# Substitutions in a nanobody against a RelE/ParE family toxin

The target was a type II toxin-antitoxin system RelE/ParE family toxin from Flavobacterium.

Target sequence: MQIIWSKNAQITFDAIVVYLENNFGNTVAKKFIAKANSNIQVIAKFPNLYKAISLKQSVRKATISKVCSFYYEVNEDTIVVLYFWDNRQEPIDF

Starting nanobody (VHH), numbered sequentially rather than by an antibody scheme: QVQLQESGGGLVQAGGSLRLSCTTSGFTSSIGSISWFRQAPGEEREFVGAIIVRLDYTYYADSVKGRFTISRDNAKNTFYLQMNSLKTEDTAVYYCAAKVGGYGISIAASQYDYWGQGTQVTVSS

In silico complex, binder last:
Amino acid sequence: MQIIWSKNAQITFDAIVVYLENNFGNTVAKKFIAKANSNIQVIAKFPNLYKAISLKQSVRKATISKVCSFYYEVNEDTIVVLYFWDNRQEPIDF
Amino acid sequence: QVQLQESGGGLVQAGGSLRLSCTTSGFTSSIGSISWFRQAPGEEREFVGAIIVRLDYTYYADSVKGRFTISRDNAKNTFYLQMNSLKTEDTAVYYCAAKVGGYGISIAASQYDYWGQGTQVTVSS
Repeated sequence: MQIIWSKNAQITFDAIVVYLENNFGNTVAKKFIAKANSNIQVIAKFPNLYKAISLKQSVRKATISKVCSFYYEVNEDTIVVLYFWDNRQEPIDF
Repeated sequence: QVQLQESGGGLVQAGGSLRLSCTTSGFTSSIGSISWFRQAPGEEREFVGAIIVRLDYTYYADSVKGRFTISRDNAKNTFYLQMNSLKTEDTAVYYCAAKVGGYGISIAASQYDYWGQGTQVTVSS
């Protein structure tokens, strides 16, 4: 299935990468990017791997690490990455 | 004016190697990532690989992983795609594309801001 990044996904991902690089250095930021890309490729093969998080049933939460997740929507022929989220913040309601 | 120019395409036998170049010019903002895409006749553009410039982080499609390598020559403002162990399935027009700013790698062609004109790679059996 094809993967599309929403504008919010791009913005939130970039914010996390900047935070990691500034506070923990280049190597930590690269590891996060690698984990994120690996998880995105897994959901491309197995879109329903993670359970739906709402009555909408099309939106799911994938866990990248203990502190970070991303939300995605499964459509007929595409997966839309909606945003990346620091698990330590309050979850966004859908 | 922002420009990307691919070069280095040609005819090569299966099992052979080829190096493509993508020369960048005219960027007023930092390039966030450079990606390579390819397109066979009658097909959609397919993601090949990308580099996040600031981090020197590379990522490849499974179909080319271990055979293709992206690198950079800072002095020449040029990015390279080294293609080894070429297969007939690698025959396509190869494009480089740029995204200004950011750290994300998108495999969707629609998410890139600037594109080169492409260079033909033909792998014969």

Every structure and binding outcome described here was predicted by computation, and none was measured.

## Design 1: Y57N

Y57N, in the nanobody's CDR2, reduced predicted binding. The tyrosine ring had rested against I33 and A34 on a target helix, and with asparagine in its place the complex could not be modelled reliably. A short polar amide was probably a poor match for that nonpolar patch. The starting sequence remained the working design.

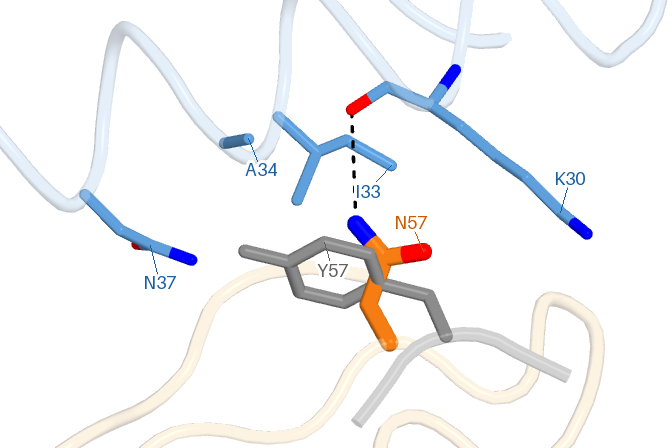
Y57N, with the old side chain in gray, the new one in orange, and target residues K30, I33, A34 and N37 in blue. Dashes in these pictures mark polar contacts in a single prediction; the discussion ignores those that don't recur across predictions.

## Design 2: K99H

The CDR3 substitution K99H left predicted binding unchanged. Lysine had only grazed target Q10, and histidine did the same. Trading a long, positively charged side chain for a mostly neutral ring seemed to matter little at the rim of the interface, and the working design kept K99.

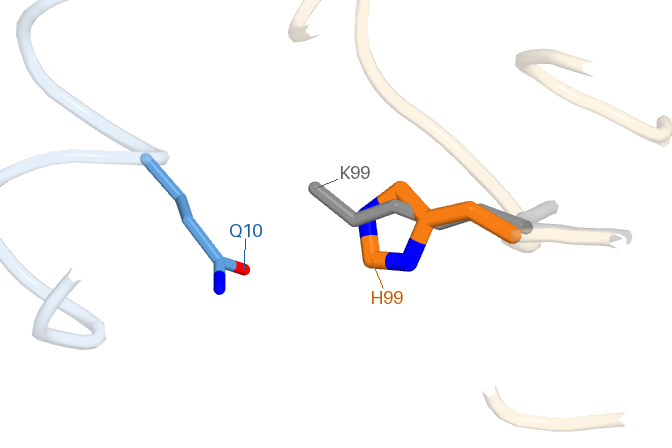
K99H beside target residue Q10.

## Design 3: Y57G

With Y57G, which removed this CDR2 side chain altogether, the nanobody ranked about level with the working design. Glycine gave up the contacts with target I33 and A34 and only brushed K30, but the nanobody's nearby Y59 now lay against I33 and A34. That cover from a neighbouring ring may explain why glycine was tolerated, though not why asparagine fared worse. The substitution was not kept.

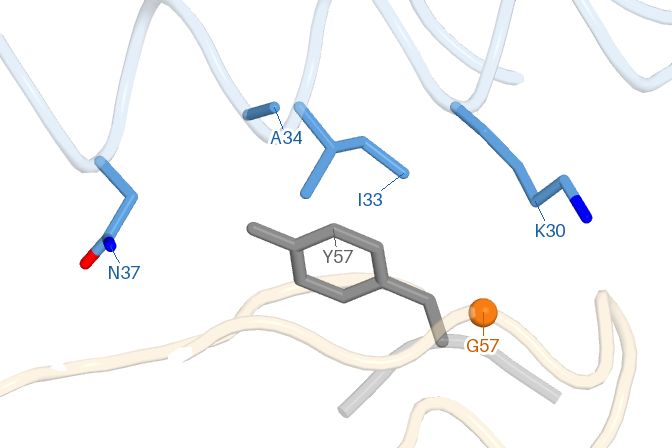
Y57G with target residues K30, I33, A34 and N37.

## Design 4: Y103H

Y103H, in CDR3, ranked worse than the working design and was dropped. Tyrosine had stretched across F13, D14, V17 and V18 on a target helix, with a backbone hydrogen bond to D14. The histidine variant had no dependable predicted placement on the target. Its smaller, more polar ring presumably could not cover this largely hydrophobic surface as well.

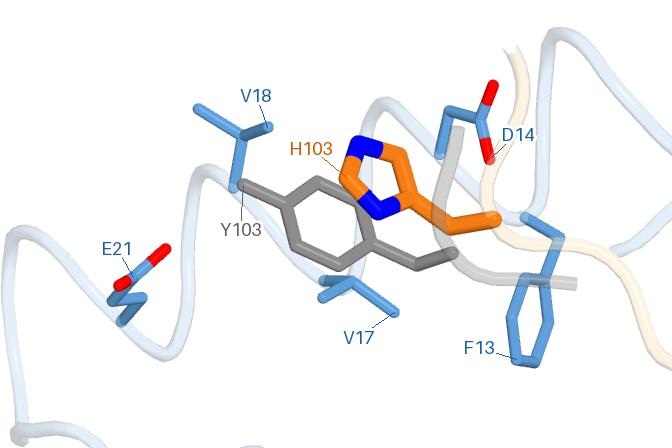
Y103H among target residues F13, D14, V17, V18 and E21.

## Design 5: S110R

Predicted binding was unchanged by S110R in CDR3. Serine had been just within reach of target I4, whereas the longer arginine lay against it. Elsewhere, nanobody I105 gained a backbone hydrogen bond to target W5 and contacts with target I33 and N37. The added contacts did not translate into a better rank, so S110 stayed.

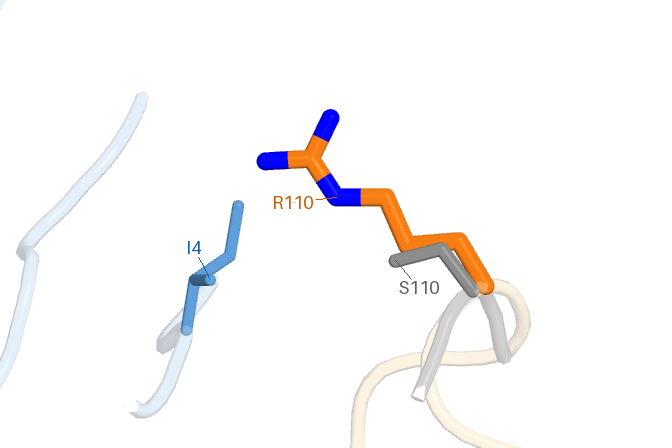
S110R next to target residue I4.

## Design 6: D56E

D56E lengthened an acidic CDR2 side chain by one carbon and made no real difference to the ranking. Aspartate and glutamate alike made only glancing contact with target K30, and neither formed a salt bridge with it. Nanobody I105 picked up the same interactions as in design 5, again without a predicted benefit. The working design stayed as it was.

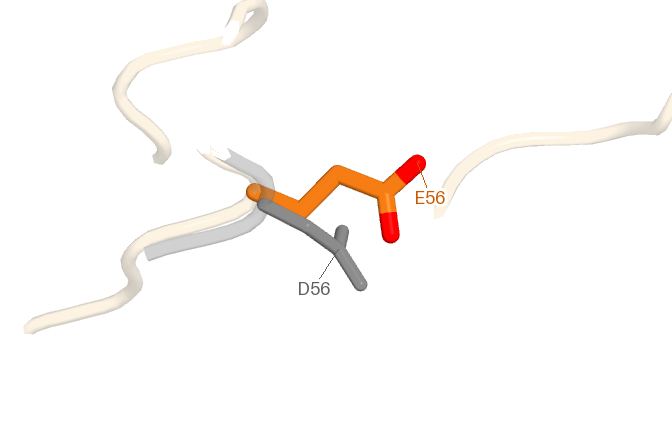
D56E, with no target residue near enough to be drawn.

## Design 7: S110I

The CDR3 substitution S110I ranked alongside the working design and was not adopted. Serine's faint contact with target I4 disappeared, and isoleucine found no consistent partner. The extra interactions of nanobody I105 appeared once more, which suggested that they were not specific to any one substitution. Since serine, arginine and isoleucine all fared alike, position 110 probably contributed little.

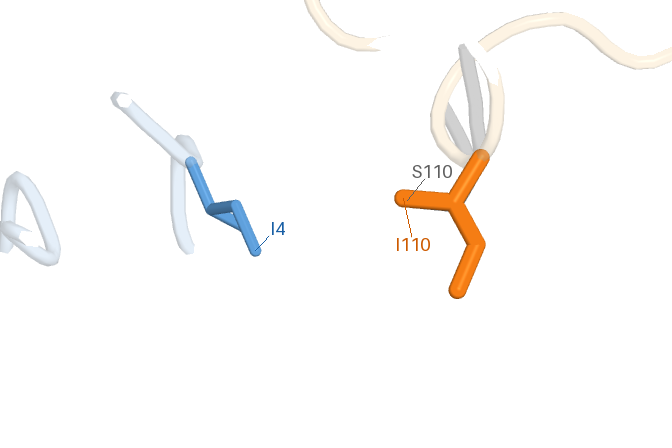
S110I shown with target residue I4.

## Design 8: Q111H

Predicted binding was reduced when CDR3 carried Q111H. Glutamine had lain along I4 and W5 on a target strand and hydrogen-bonded to the W5 backbone. With histidine, the prediction did not settle on a trustworthy arrangement. A rigid ring may have been hard to fit where the flexible amide had met the strand, and Q111 was retained.

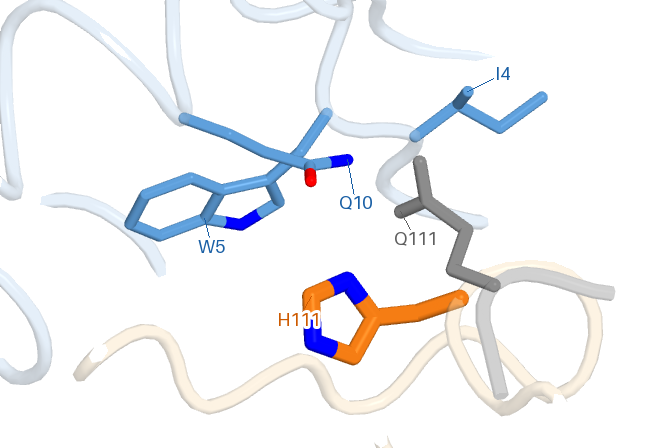
Q111H near target residues I4, W5 and Q10.

## Design 9: L55I

L55I, a conservative change in CDR2, ranked neither better nor worse. Leucine had contacted target K30 and made a backbone hydrogen bond to it. Isoleucine still touched K30 and also reached target I33, but the hydrogen bond was absent. The added nonpolar contact may have roughly offset that loss. Leucine remained in the working design.

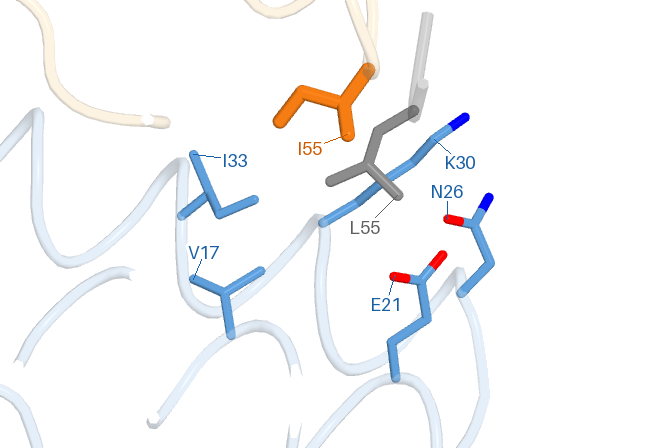
L55I with target residues V17, E21, N26, K30 and I33.

## Design 10: Q111V

Q111V in CDR3 left predicted binding unchanged. Valine stayed against target W5 but lost the contact with I4 and, having no polar side-chain group, the hydrogen bond to the W5 backbone.

The nanobody also shifted on the target. Its L55 met target N26, while its Y103 and S106 formed hydrogen bonds to target E21 and W5, respectively. Meanwhile, its Y57 left target A34 and its Y103 no longer leaned on target D14. The rearrangement may have compensated for the missing glutamine. Valine was not carried forward.

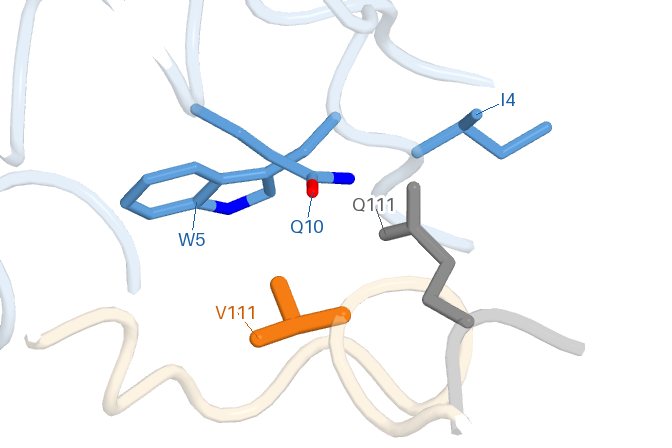
Q111V alongside target residues I4, W5 and Q10.

## Design 11: I107E

I107E, in CDR3, improved predicted binding. Isoleucine had only skimmed target I3 and Q41, whereas glutamate formed a hydrogen bond with Q41. A carboxylate can accept a hydrogen bond from a glutamine amide, so the gain plausibly came from replacing an underused hydrophobic group with one that had a polar partner. The I107E variant became the working design.

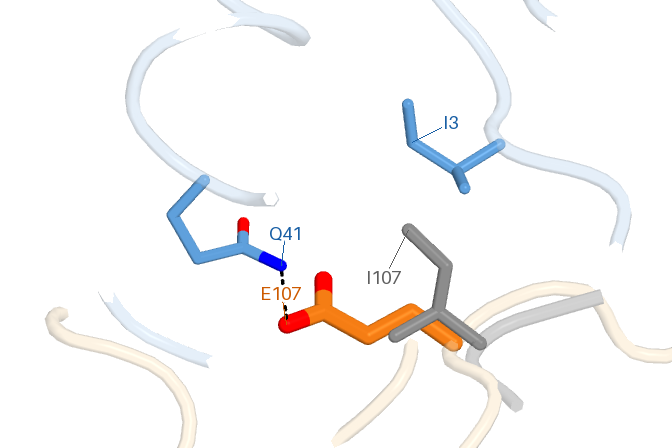
I107E with target residues I3 and Q41.

## Design 12: Y57Q

Added to the new working design, Y57Q in CDR2 ranked worse. In this background the tyrosine spanned target K30, I33 and A34, and glutamine held on to K30 alone. As with asparagine, an amide seemed a poor replacement for the ring over the nonpolar I33 and A34, and no neighbour stepped in to cover them. Tyrosine was kept.

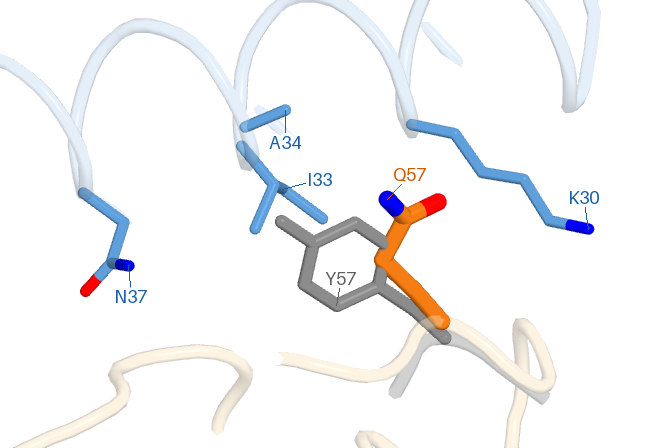
Y57Q beside target residues K30, I33, A34 and N37.

## Design 13: A108T

The ranking held steady with A108T in CDR3. Alanine had contacted target Q2. Threonine preserved that contact, reached target I4 and hydrogen-bonded to the backbone of target I3. A hydroxyl is a reasonable partner for a strand backbone, and the contacts alone did not explain the lack of a gain. The working design retained A108.

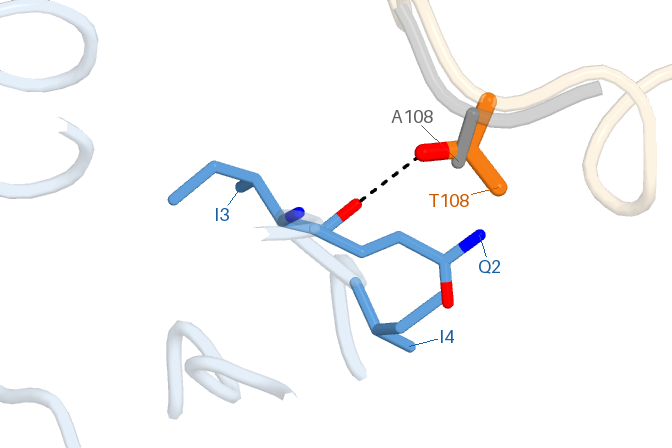
A108T next to target residues Q2, I3 and I4.

## Design 14: Y57L

Y57L put an aliphatic side chain at this CDR2 position, and predicted binding was reduced. Leucine touched target I33 but not K30 or A34. In addition, nanobody I52 lost its contact with target I33, while nanobody Y103 gained I33 and lost target V18. Hydrophobicity alone was apparently not enough here; the branched side chain may have both covered less of the helix and disturbed its neighbours. It was set aside.

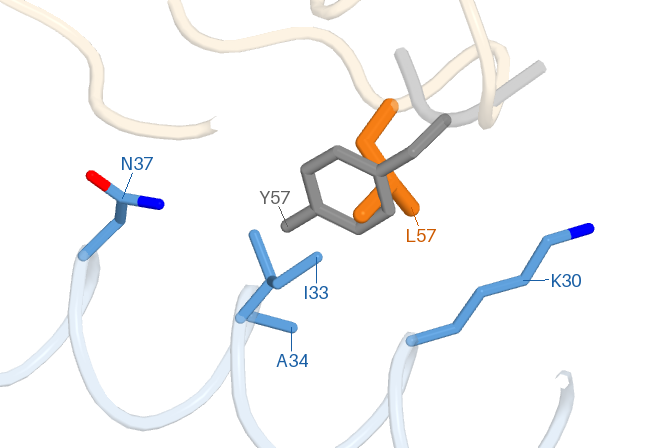
Y57L near target residues K30, I33, A34 and N37.

## Design 15: R54S

The CDR2 substitution R54S ranked far worse than the working design. Arginine had formed a salt bridge with target E21, and the serine variant yielded no reliable model of the complex. Serine has neither the charge nor the reach for that pairing, which probably contributed to the drop. R54 stayed in place.

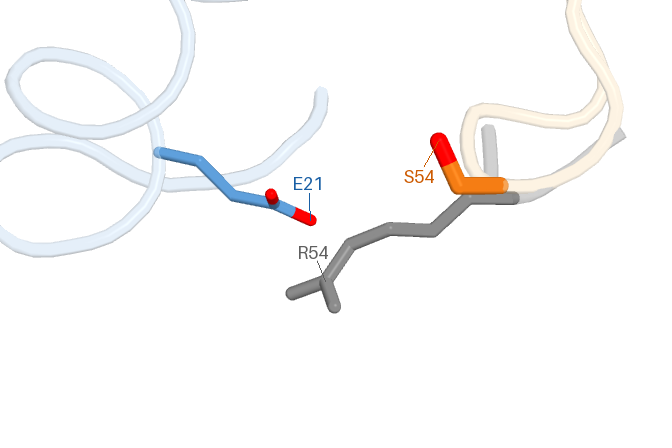
R54S laid onto the working design's pose, with target residue E21.

## Design 16: Q111E

With Q111E in CDR3, predicted binding was sharply reduced. Glutamine had contacted target I4 and W5 and hydrogen-bonded to the W5 backbone, while the glutamate variant could not be placed with any certainty. The two side chains are nearly identical in shape, but glutamate is charged and lacks the amide's hydrogen-bond donor. Because valine had been tolerated, albeit before I107E, a poorly accommodated charge beside the strand seemed a likelier cause than the loss of the bond alone. The substitution was discarded.

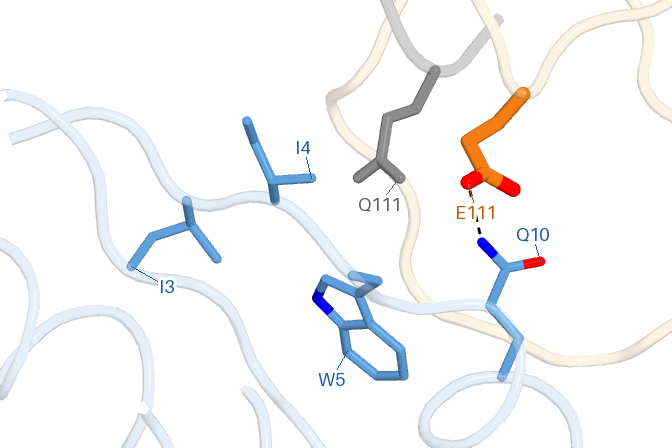
Q111E with target residues I3, I4, W5 and Q10.

## Design 17: S106P

S106P, in CDR3, ranked better than the working design. Serine had made only marginal contact with target I3, whereas proline sat against target W5. Its nonpolar ring was probably a good partner for the tryptophan.

Elsewhere, nanobody Y59 gained a hydrogen bond to target Q41, and the framework residue D62 regained a salt bridge with target K45 seen in the starting complex. The bridge between nanobody R54 and target E21 was lost, so a design could rank well without it even though replacing the arginine had been costly. S106P joined I107E in the working design.

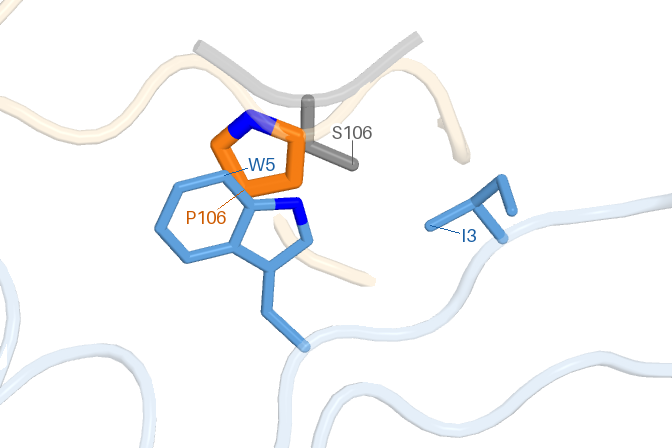
S106P beside target residues I3 and W5.

## Design 18: P106L

P106L, at the same CDR3 position, improved predicted binding over the proline version. Like proline, leucine rested against target W5. Nanobody R54 recovered its salt bridge with target E21, and nanobody L55 also came into contact with E21. In exchange, the bonds from nanobody Y59 to target Q41 and from nanobody D62 to target K45 disappeared.

Leucine may have supplied the nonpolar contact without proline's constraint on the loop, although the contacts could not separate that effect from the changes elsewhere. This variant became the working design.

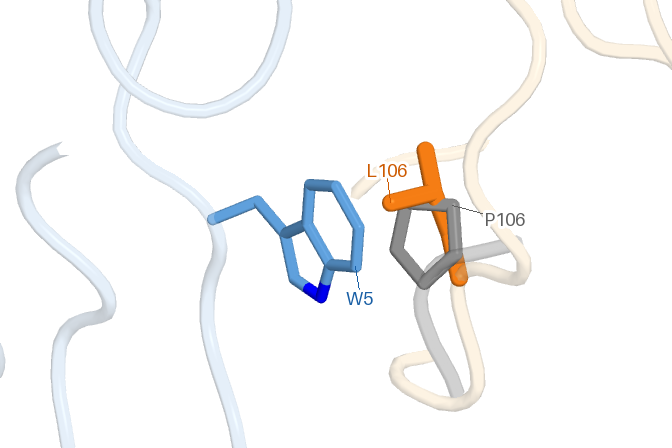
P106L next to target residue W5.

## The final design

The best design overall carried S106L + I107E relative to the starting nanobody. It ranked far better than the start, and its interface was predicted with confidence.

Final sequence: QVQLQESGGGLVQAGGSLRLSCTTSGFTSSIGSISWFRQAPGEEREFVGAIIVRLDYTYYADSVKGRFTISRDNAKNTFYLQMNSLKTEDTAVYYCAAKVGGYGILEAASQYDYWGQGTQVTVSS

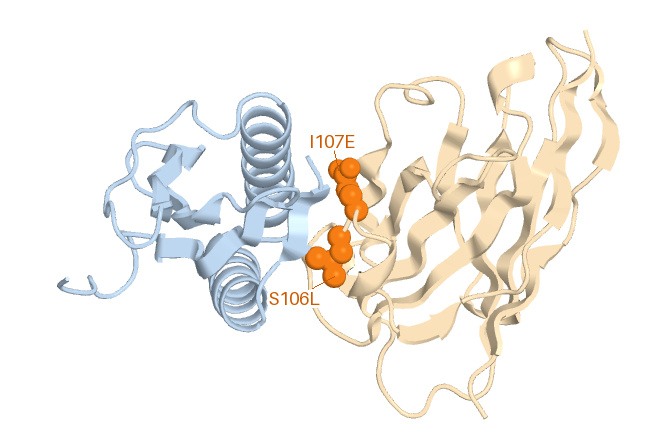
The whole final complex, with the target in pale blue, the nanobody in pale orange, and the side chains changed by S106L + I107E as orange spheres.

## What this target wanted from a binder

On the target's helices, the predictions favored broad aromatic side chains: nanobody Y103 across target F13, D14, V17 and V18, and nanobody Y57 across target K30, I33 and A34. They also favored a long, positively charged arginine at position 54, facing target E21. In the final model these were supported by nanobody L55 at target E21 and K30, and by nanobody Y59 and I105 at target N37.

Around the target's N-terminal strand, the predictions favored a nonpolar residue at 106 against target W5, with leucine ahead of proline and proline ahead of serine. A neutral glutamine at 111 suited the W5 backbone, and glutamate at 107 provided a hydrogen-bond partner for Q41 on the nearby target helix. The substitutions tried at nanobody positions 55, 56, 99, 108 and 110 left predicted binding unchanged, even when they added contacts.

The choices to avoid, according to the predictions, were above all serine at 54 and glutamate at 111, followed by histidine at 103 or 111 and asparagine, glutamine or leucine at 57. Glycine at 57 and valine at 111 were tolerated, each with a rearrangement of other contacts, but neither was favored over the tyrosine or glutamine it replaced.